Target, a LuxR family two-component transcriptional regulator from Alphaproteobacteria: MESLKAHQKPVTILIIEDHPIVREGCRRLFSRRPDIETHDAASAGAGLACNKTLRPDVIILDVDLPDASGLDMIPALLQDNDTARIIVFSMYEARNFVTRALELGARGYVTKNDDPDMILQATDKVLSGALYLGQTVAQNLALAQIEPAQDPLRDLSEREREVLHFMGEGKSLGEIARALSLGYKTVANIVSMLKQKLGVTTSPALIKFAVECRSHENRSNENRVKPGF

Starting design, a 90-residue minibinder: GREWEDQLAALDAVRNSDDDDAKLRVAEQTLDIIERQARIALAEAGDDAELNEALQDLIDRSARIRADGVQNVEVQELRRMLGFFYFVVQ

A model of the two together, with the target as the first chain:
Amino acid sequence: MESLKAHQKPVTILIIEDHPIVREGCRRLFSRRPDIETHDAASAGAGLACNKTLRPDVIILDVDLPDASGLDMIPALLQDNDTARIIVFSMYEARNFVTRALELGARGYVTKNDDPDMILQATDKVLSGALYLGQTVAQNLALAQIEPAQDPLRDLSEREREVLHFMGEGKSLGEIARALSLGYKTVANIVSMLKQKLGVTTSPALIKFAVECRSHENRSNENRVKPGF
Amino acid sequence: GREWEDQLAALDAVRNSDDDDAKLRVAEQTLDIIERQARIALAEAGDDAELNEALQDLIDRSARIRADGVQNVEVQELRRMLGFFYFVVQ
């Protein structure tokens, strides 16, 4: 009995990733799979254009692209290719970010901190029609359904909390940099990290979140018993 | 072997740290490894155009990080660079 897999149309995968070393890693992962044909795009713009013409079966989407706003590419990709199975490729496991990716139509979520082989597992799962979530990501999502009063700030470093606090006070990034004795680029990187960890996609949304955290803190202080002075 | 794995572990250890001196030390060590190993791999890569592009990009990114100030790079970017580089050269 002859194998029929060599006569099947290959599964097409588009990898949207700006780092050549990551693209080379992904190419090597898939090179041992004769049933898979890979295509690369080095930017969000190139990825969107290639998706229109290629209409790949699977899209591996790096949400850390410098020319795109995180998860906003998901609906744009699906608008042009509504059957694509999108696997988000991200450094972060924040529940809000994962939940948002799934709400926007992602079928898989792989962290960049894990073994690159998980990209193969995610690809096989989404092709079978299943969702793929890393074990920690899946557990965090399940816990969010059970424990709605989660502390959204628990995964932030002390420095990230300090930056968020000053943002809630209305300080500019330059003012924050001076207050914390940090470079402006360092503060901008921390703001980027805060957006990723808190699952917000824009700086105005982050500022709103920071102001709301300050308002909650003020209400808690108002409930304390105070001296009669 | 152990040099790469030790450095990946060092990057993970400082990921959420507020210790700026430790972050800077680990970042400089990471760039030293990337630059040295990418030049070695590039010299051995032959006609593999995609590998040559990836190796040259690592060198160029490392130079850009140093020009911008090593203290300004995100630890996660270095983790991605070194982690995928290690995977590729195995």

The site comprises the target helix running from Pro20 through Leu29, nearby Phe89, Lys112, Asn113 and Pro116, and a second patch around Arg159 and Lys185 to Met193. The binder meets it mainly with helices 3 and 4 and the loop between them. All structures are computed, and each effect comes from comparing predicted interfaces rather than from measurement. Every trial changes the binder and is compared with the parent sequence, the best design up to that point.

## Trial 1: positions 53 and 57

Changing glutamate 53 to histidine and aspartate 57 to glutamate leaves predicted binding unchanged. Position 53 trades a salt bridge with target Arg23 for contact with target Pro20, which position 57 touches before and after. The salt bridge appears dispensable, and the parent sequence stands.

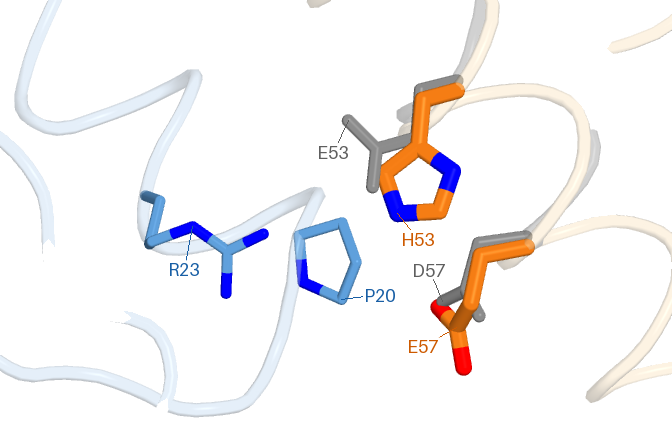
Glutamate 53 to histidine and aspartate 57 to glutamate, with old side chains in gray, new ones in orange, and target Pro20 and Arg23 in blue. These views use one predicted model apiece and draw its polar contacts as dashes; some don't hold up in repeat predictions, and the text doesn't count them.

## Trial 2: position 84

Phenylalanine 84 to leucine is predicted to be strongly deleterious and is discarded. The ring on helix 4 lies against target Ile21, Val22 and Phe89, whereas the leucine variant cannot be placed reliably on the target. This hydrophobic patch may need a larger side chain.

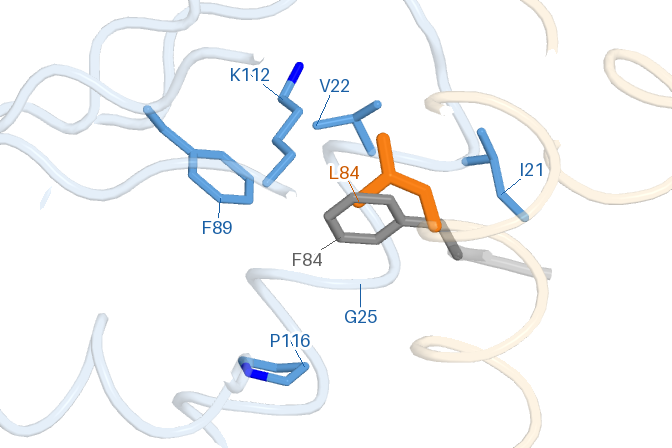
Phenylalanine 84 to leucine, with target Ile21, Val22, Phe89 and Pro116.

## Trial 3: position 84

With phenylalanine 84 changed to isoleucine, the design is predicted to bind worse. Isoleucine still reaches target Ile21, Val22 and Phe89, but binder Arg80 loses contact with Val22. The branched side chain probably fills the space less fully than a ring, and the change is dropped.

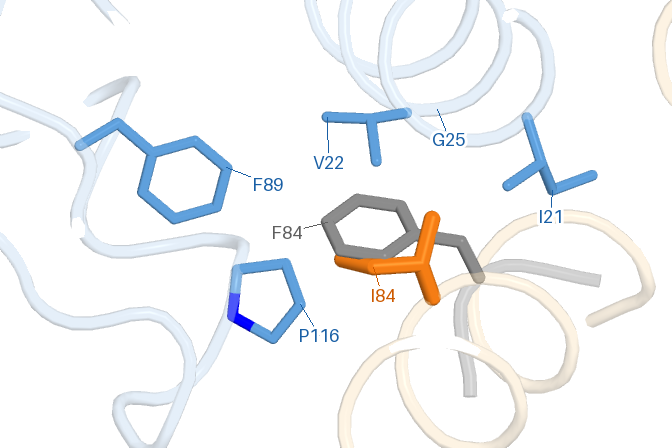
Phenylalanine 84 to isoleucine, with target Ile21, Val22 and Phe89.

## Trial 4: position 16

Asparagine 16 to glutamate is predicted to be neutral and is not kept. This loop residue loses its hydrogen bond to target Lys197, and the binder shifts. Its salt bridge to target Arg159 disappears, perhaps offset by new contacts with target Pro20, Leu182 and Thr186.

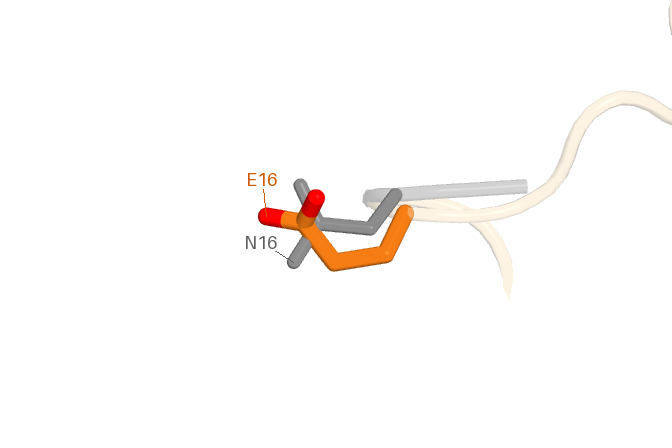
Asparagine 16 to glutamate, with the old binder superimposed on the new pose.

## Trial 5: positions 48 and 85

Aspartate 48 to phenylalanine, together with phenylalanine 85 to tyrosine, is computed to be highly unfavorable. In the parent sequence, binder Asp48 lies near the similarly charged target Glu24, and binder Phe85 rests against target Ile21. The variant yields no dependable model of the complex, so neither change can be singled out. Both are discarded.

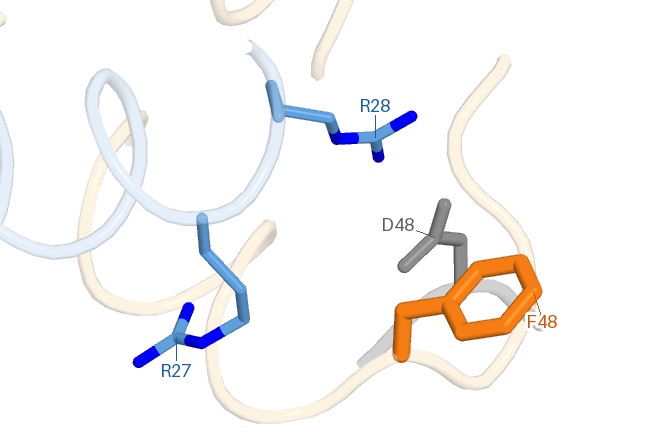
Aspartate 48 to phenylalanine, with target Arg27 and Arg28.

## Trial 6: position 74

When glutamate 74 is changed to leucine, predicted binding is improved. Either side chain contacts target Asn189 from the loop before helix 4, and binder Phe84 now also reaches target Ile119. Removing a charge from the interface may help, although the local contacts do not establish a cause. Leu74 enters the parent sequence.

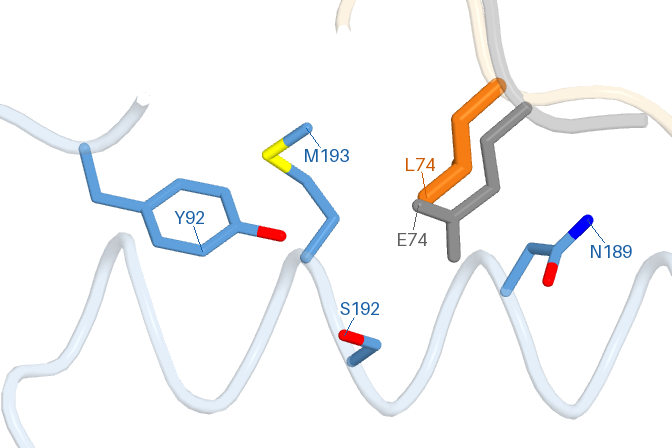
Glutamate 74 to leucine, with target Tyr92, Asn189, Ser192 and Met193.

## Trial 7: position 15

Arginine 15 to isoleucine leaves predicted binding unchanged. The arginine, on helix 1, only grazes target Glu93 and Asn113, and isoleucine makes no consistent contact. Binder Asp18 loses hydrogen bonds to target Ser157 and Arg159 at no evident cost. Arg15 is retained.

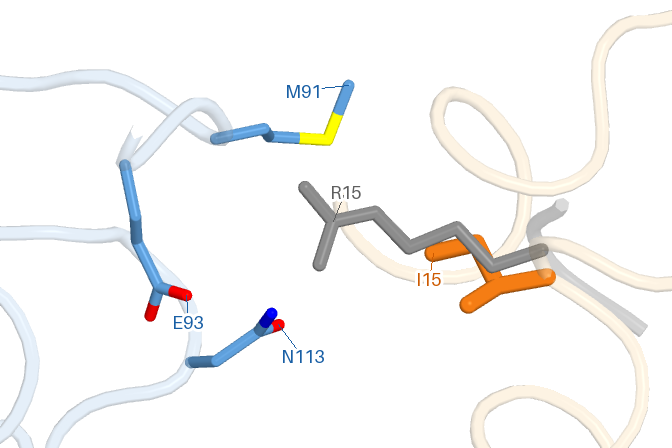
Arginine 15 to isoleucine, with target Met91, Glu93 and Asn113.

## Trial 8: positions 50 and 84

The combination of glutamate 50 to asparagine and phenylalanine 84 to tryptophan is predicted to be beneficial. Position 50, on helix 3, stays against target Arg27 but gives up the salt bridge. Tryptophan keeps the contacts with target Ile21, Val22, Phe89, Pro116 and Ile119 and extends to Gly25 and Cys26. Fuller occupation of this pocket is a plausible explanation, but the trial does not separate the two changes. Both are carried forward.

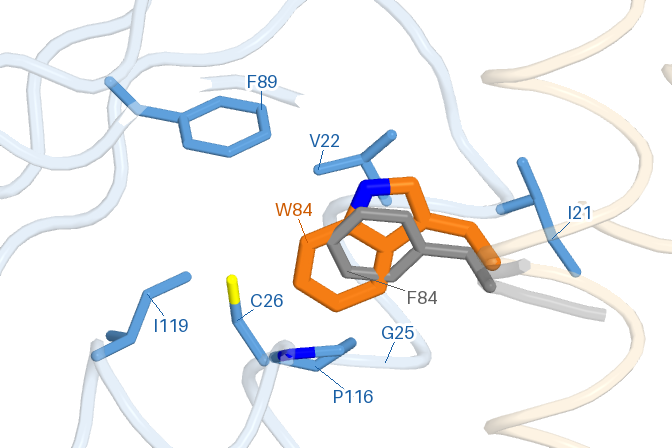
Phenylalanine 84 to tryptophan, with target Ile21, Val22, Gly25, Cys26 and Phe89.

## Trial 9: positions 72 and 74

Changing asparagine 72 to leucine and leucine 74 to asparagine is predicted to be neutral. Position 72 still touches target Lys185 and bonds to target Asn189 through its backbone, which requires no particular side chain. Position 74 loses target Met193 and only brushes Asn189, suggesting that hydrophobic contact there is optional. Neither change is kept.

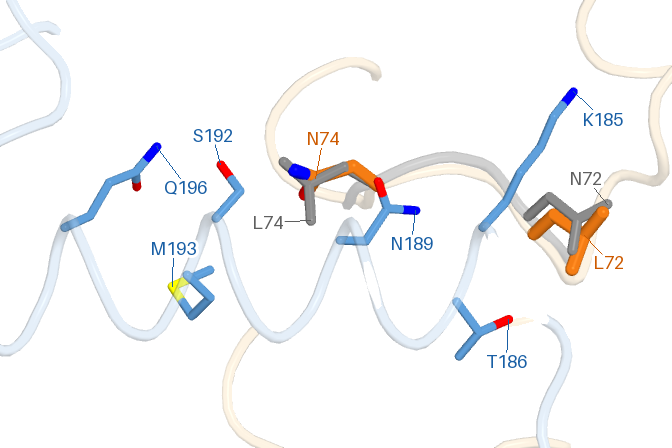
Asparagine 72 to leucine and leucine 74 to asparagine, with target Lys185, Asn189 and Met193.

## Trial 10: position 51

With leucine 51 changed to aspartate, predicted binding is greatly reduced. The leucine, on helix 3, lightly touches target Glu24 and Arg28. Aspartate forms a salt bridge with Arg28 but also brings its negative charge close to Glu24. Repulsion and the loss of a nonpolar side chain may outweigh the new pairing, and Leu51 stays.

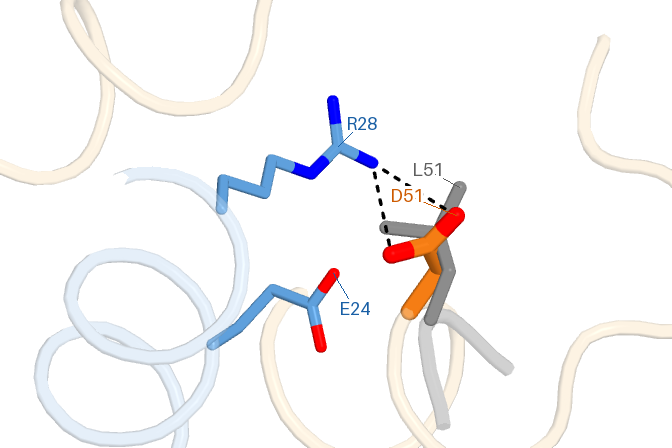
Leucine 51 to aspartate, with target Glu24 and Arg28.

## Trial 11: positions 16 and 61

Asparagine 16 to aspartate, paired with arginine 61 to histidine, leaves predicted binding unchanged. At position 16, the hydrogen bond to target Lys197 becomes a salt bridge. Position 61, on helix 3, loses its hydrogen bond and most of its contact with target His19. The effects may be small or may cancel, and the parent sequence stands.

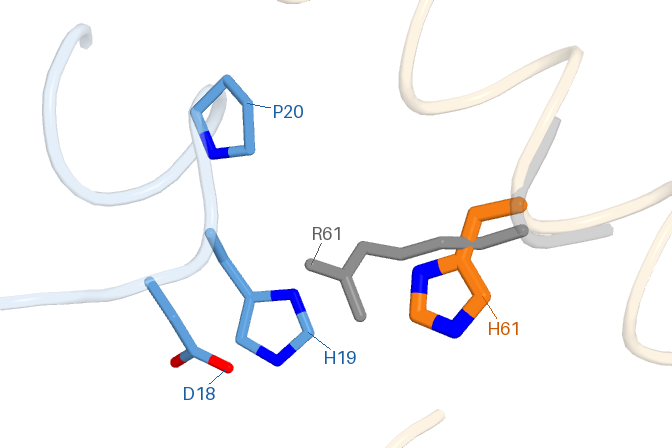
Arginine 61 to histidine, with target Asp18, His19 and Pro20.

## Trial 12: position 53

Glutamate 53 to aspartate is computed to be neutral and is not adopted. The shorter side chain loses the salt bridge to target Arg23 and scarcely reaches Pro20, while binder Arg61 loses its hydrogen bond to target His19. As in trial 1, pairing with Arg23 seems to add little.

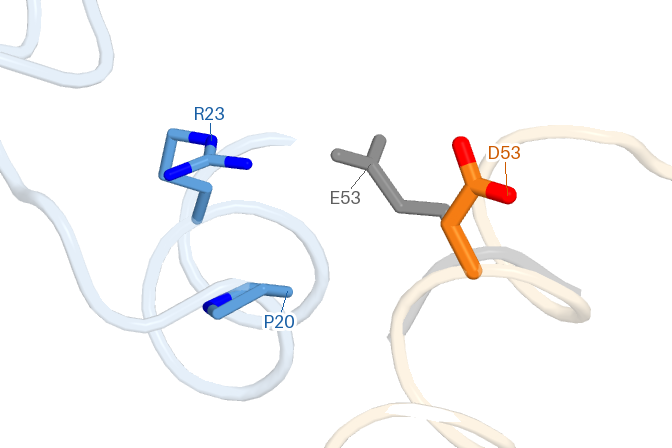
Glutamate 53 to aspartate, with target Pro20 and Arg23.

## Trial 13: position 74

After changing leucine 74 to glutamine, the design is predicted to bind about as well. Glutamine keeps contact with target Asn189, loses Met193 and hydrogen-bonds to Ser192. Together with trials 6 and 9, this suggests that avoiding glutamate's charge matters more here than hydrophobicity. Leu74 remains.

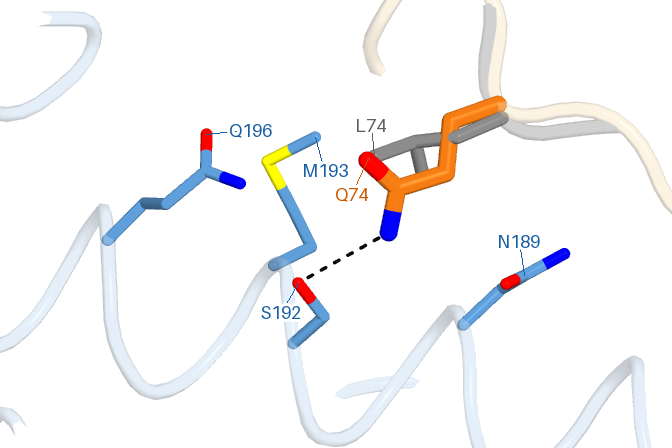
Leucine 74 to glutamine, with target Asn189, Ser192 and Met193.

## Trial 14: position 61

Arginine 61 to valine is predicted to be neutral. Arginine lies against target His19 and hydrogen-bonds to it, whereas valine has no persistent contact with the target. The interaction therefore appears expendable, though the parent sequence keeps Arg61.

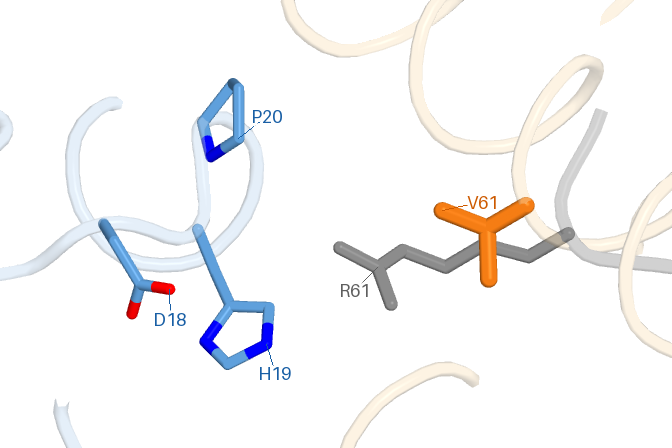
Arginine 61 to valine, with target Asp18, His19 and Pro20.

## Trial 15: position 80

Arginine 80 to threonine is computed to be favorable. The arginine, on helix 4, touches target Val22 and forms a salt bridge with target Asp62. Threonine instead sits against target Lys112 and hydrogen-bonds to Asn113. Binder Arg79 also gains contact with Asn113, and binder Trp84 gains a hydrogen bond to the Lys112 backbone. The smaller residue may let the helix settle against this target loop, and Thr80 joins the parent sequence.

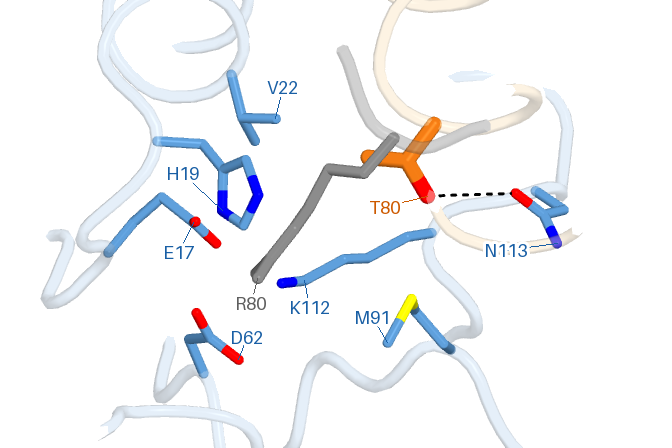
Arginine 80 to threonine, with target Val22, Asp62, Lys112 and Asn113.

## Trial 16: positions 50 and 88

With asparagine 50 changed to aspartate and valine 88 to tryptophan, predicted binding is reduced. Aspartate pairs with target Arg27 but approaches the negative charge of target Glu24. Tryptophan preserves valine's contacts with target Ile21, Glu24 and Arg28, while binder Thr80 loses its hydrogen bond to target Asn113. Either repulsion or bulk could be responsible, and both changes are dropped.

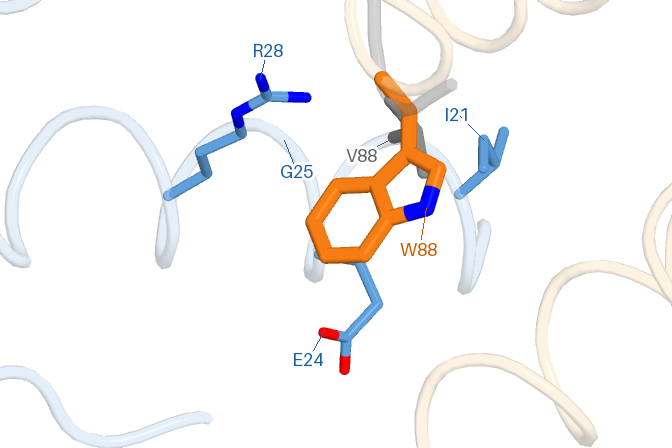
Valine 88 to tryptophan, with target Ile21, Glu24, Gly25 and Arg28.

## Trial 17: position 77

Glutamate 77 to glycine leaves predicted binding unchanged and is not kept. Both residues make only marginal contact with target Met91 from helix 4, so the side chain probably contributes little. Elsewhere, binder Arg61 gains a hydrogen bond to the backbone of target Asp18, and binder Trp84 loses contact with target Ile21.

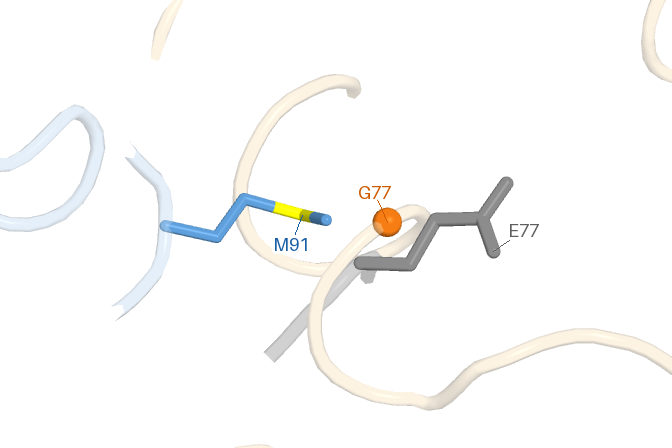
Glutamate 77 to glycine, with target Met91.

## Trial 18: position 88

Valine 88 to tryptophan, on its own, is predicted to be deleterious. Tryptophan still meets target Ile21 and Glu24, but the contact and backbone hydrogen bond with target Arg28 are lost. Binder Asn50 and Trp84 also part from target Arg27 and Ile21, respectively. The large ring probably disturbs the fit at the end of helix 4, consistent with trial 16, and Val88 is retained.

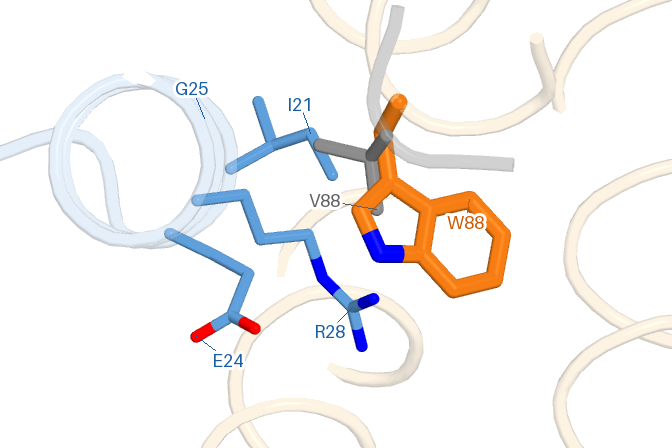
Valine 88 to tryptophan, beside target Ile21, Glu24, Gly25 and Arg28.

## Final design and target preferences

The best design is the one from trial 15: GREWEDQLAALDAVRNSDDDDAKLRVAEQTLDIIERQARIALAEAGDDANLNEALQDLIDRSARIRADGVQNVLVQELRTMLGWFYFVVQ

It carries glutamate 50 to asparagine, glutamate 74 to leucine, arginine 80 to threonine and phenylalanine 84 to tryptophan. It is predicted to bind far better than the starting design, and its interface is modelled with confidence.

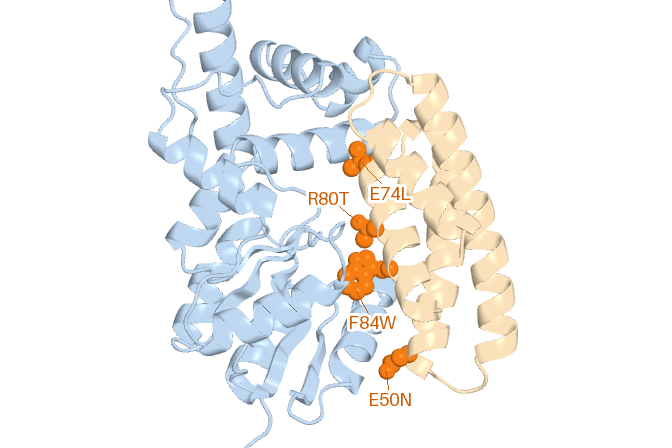
The final complex, with the target in pale blue, the binder in pale orange and side chains that differ from the start as orange spheres.

The predictions favor an interface centered on binder helix 4. Position 84 calls for a large aromatic residue in the pocket around target Ile21, Val22 and Phe89, with tryptophan ranking best, although it is tested only alongside Asn50. Position 80 favors threonine over arginine beside target Lys112 and Asn113, and position 88 favors compact valine over tryptophan. Binder Ala54, Leu58, Phe85 and Phe87 complete the nonpolar face against the target helix, though none is varied alone. Position 74 is best uncharged, whether polar or nonpolar, while positions 15, 16, 53, 57, 61, 72 and 77 tolerate the changes tried.

The predictions argue against smaller aliphatic residues at 84, added bulk at 88, aspartate at 51 beside target Glu24, and the combination of phenylalanine at 48 with tyrosine at 85. Overall, they favor a close fit against the target's hydrophobic patch and adjoining loop over additional salt bridges.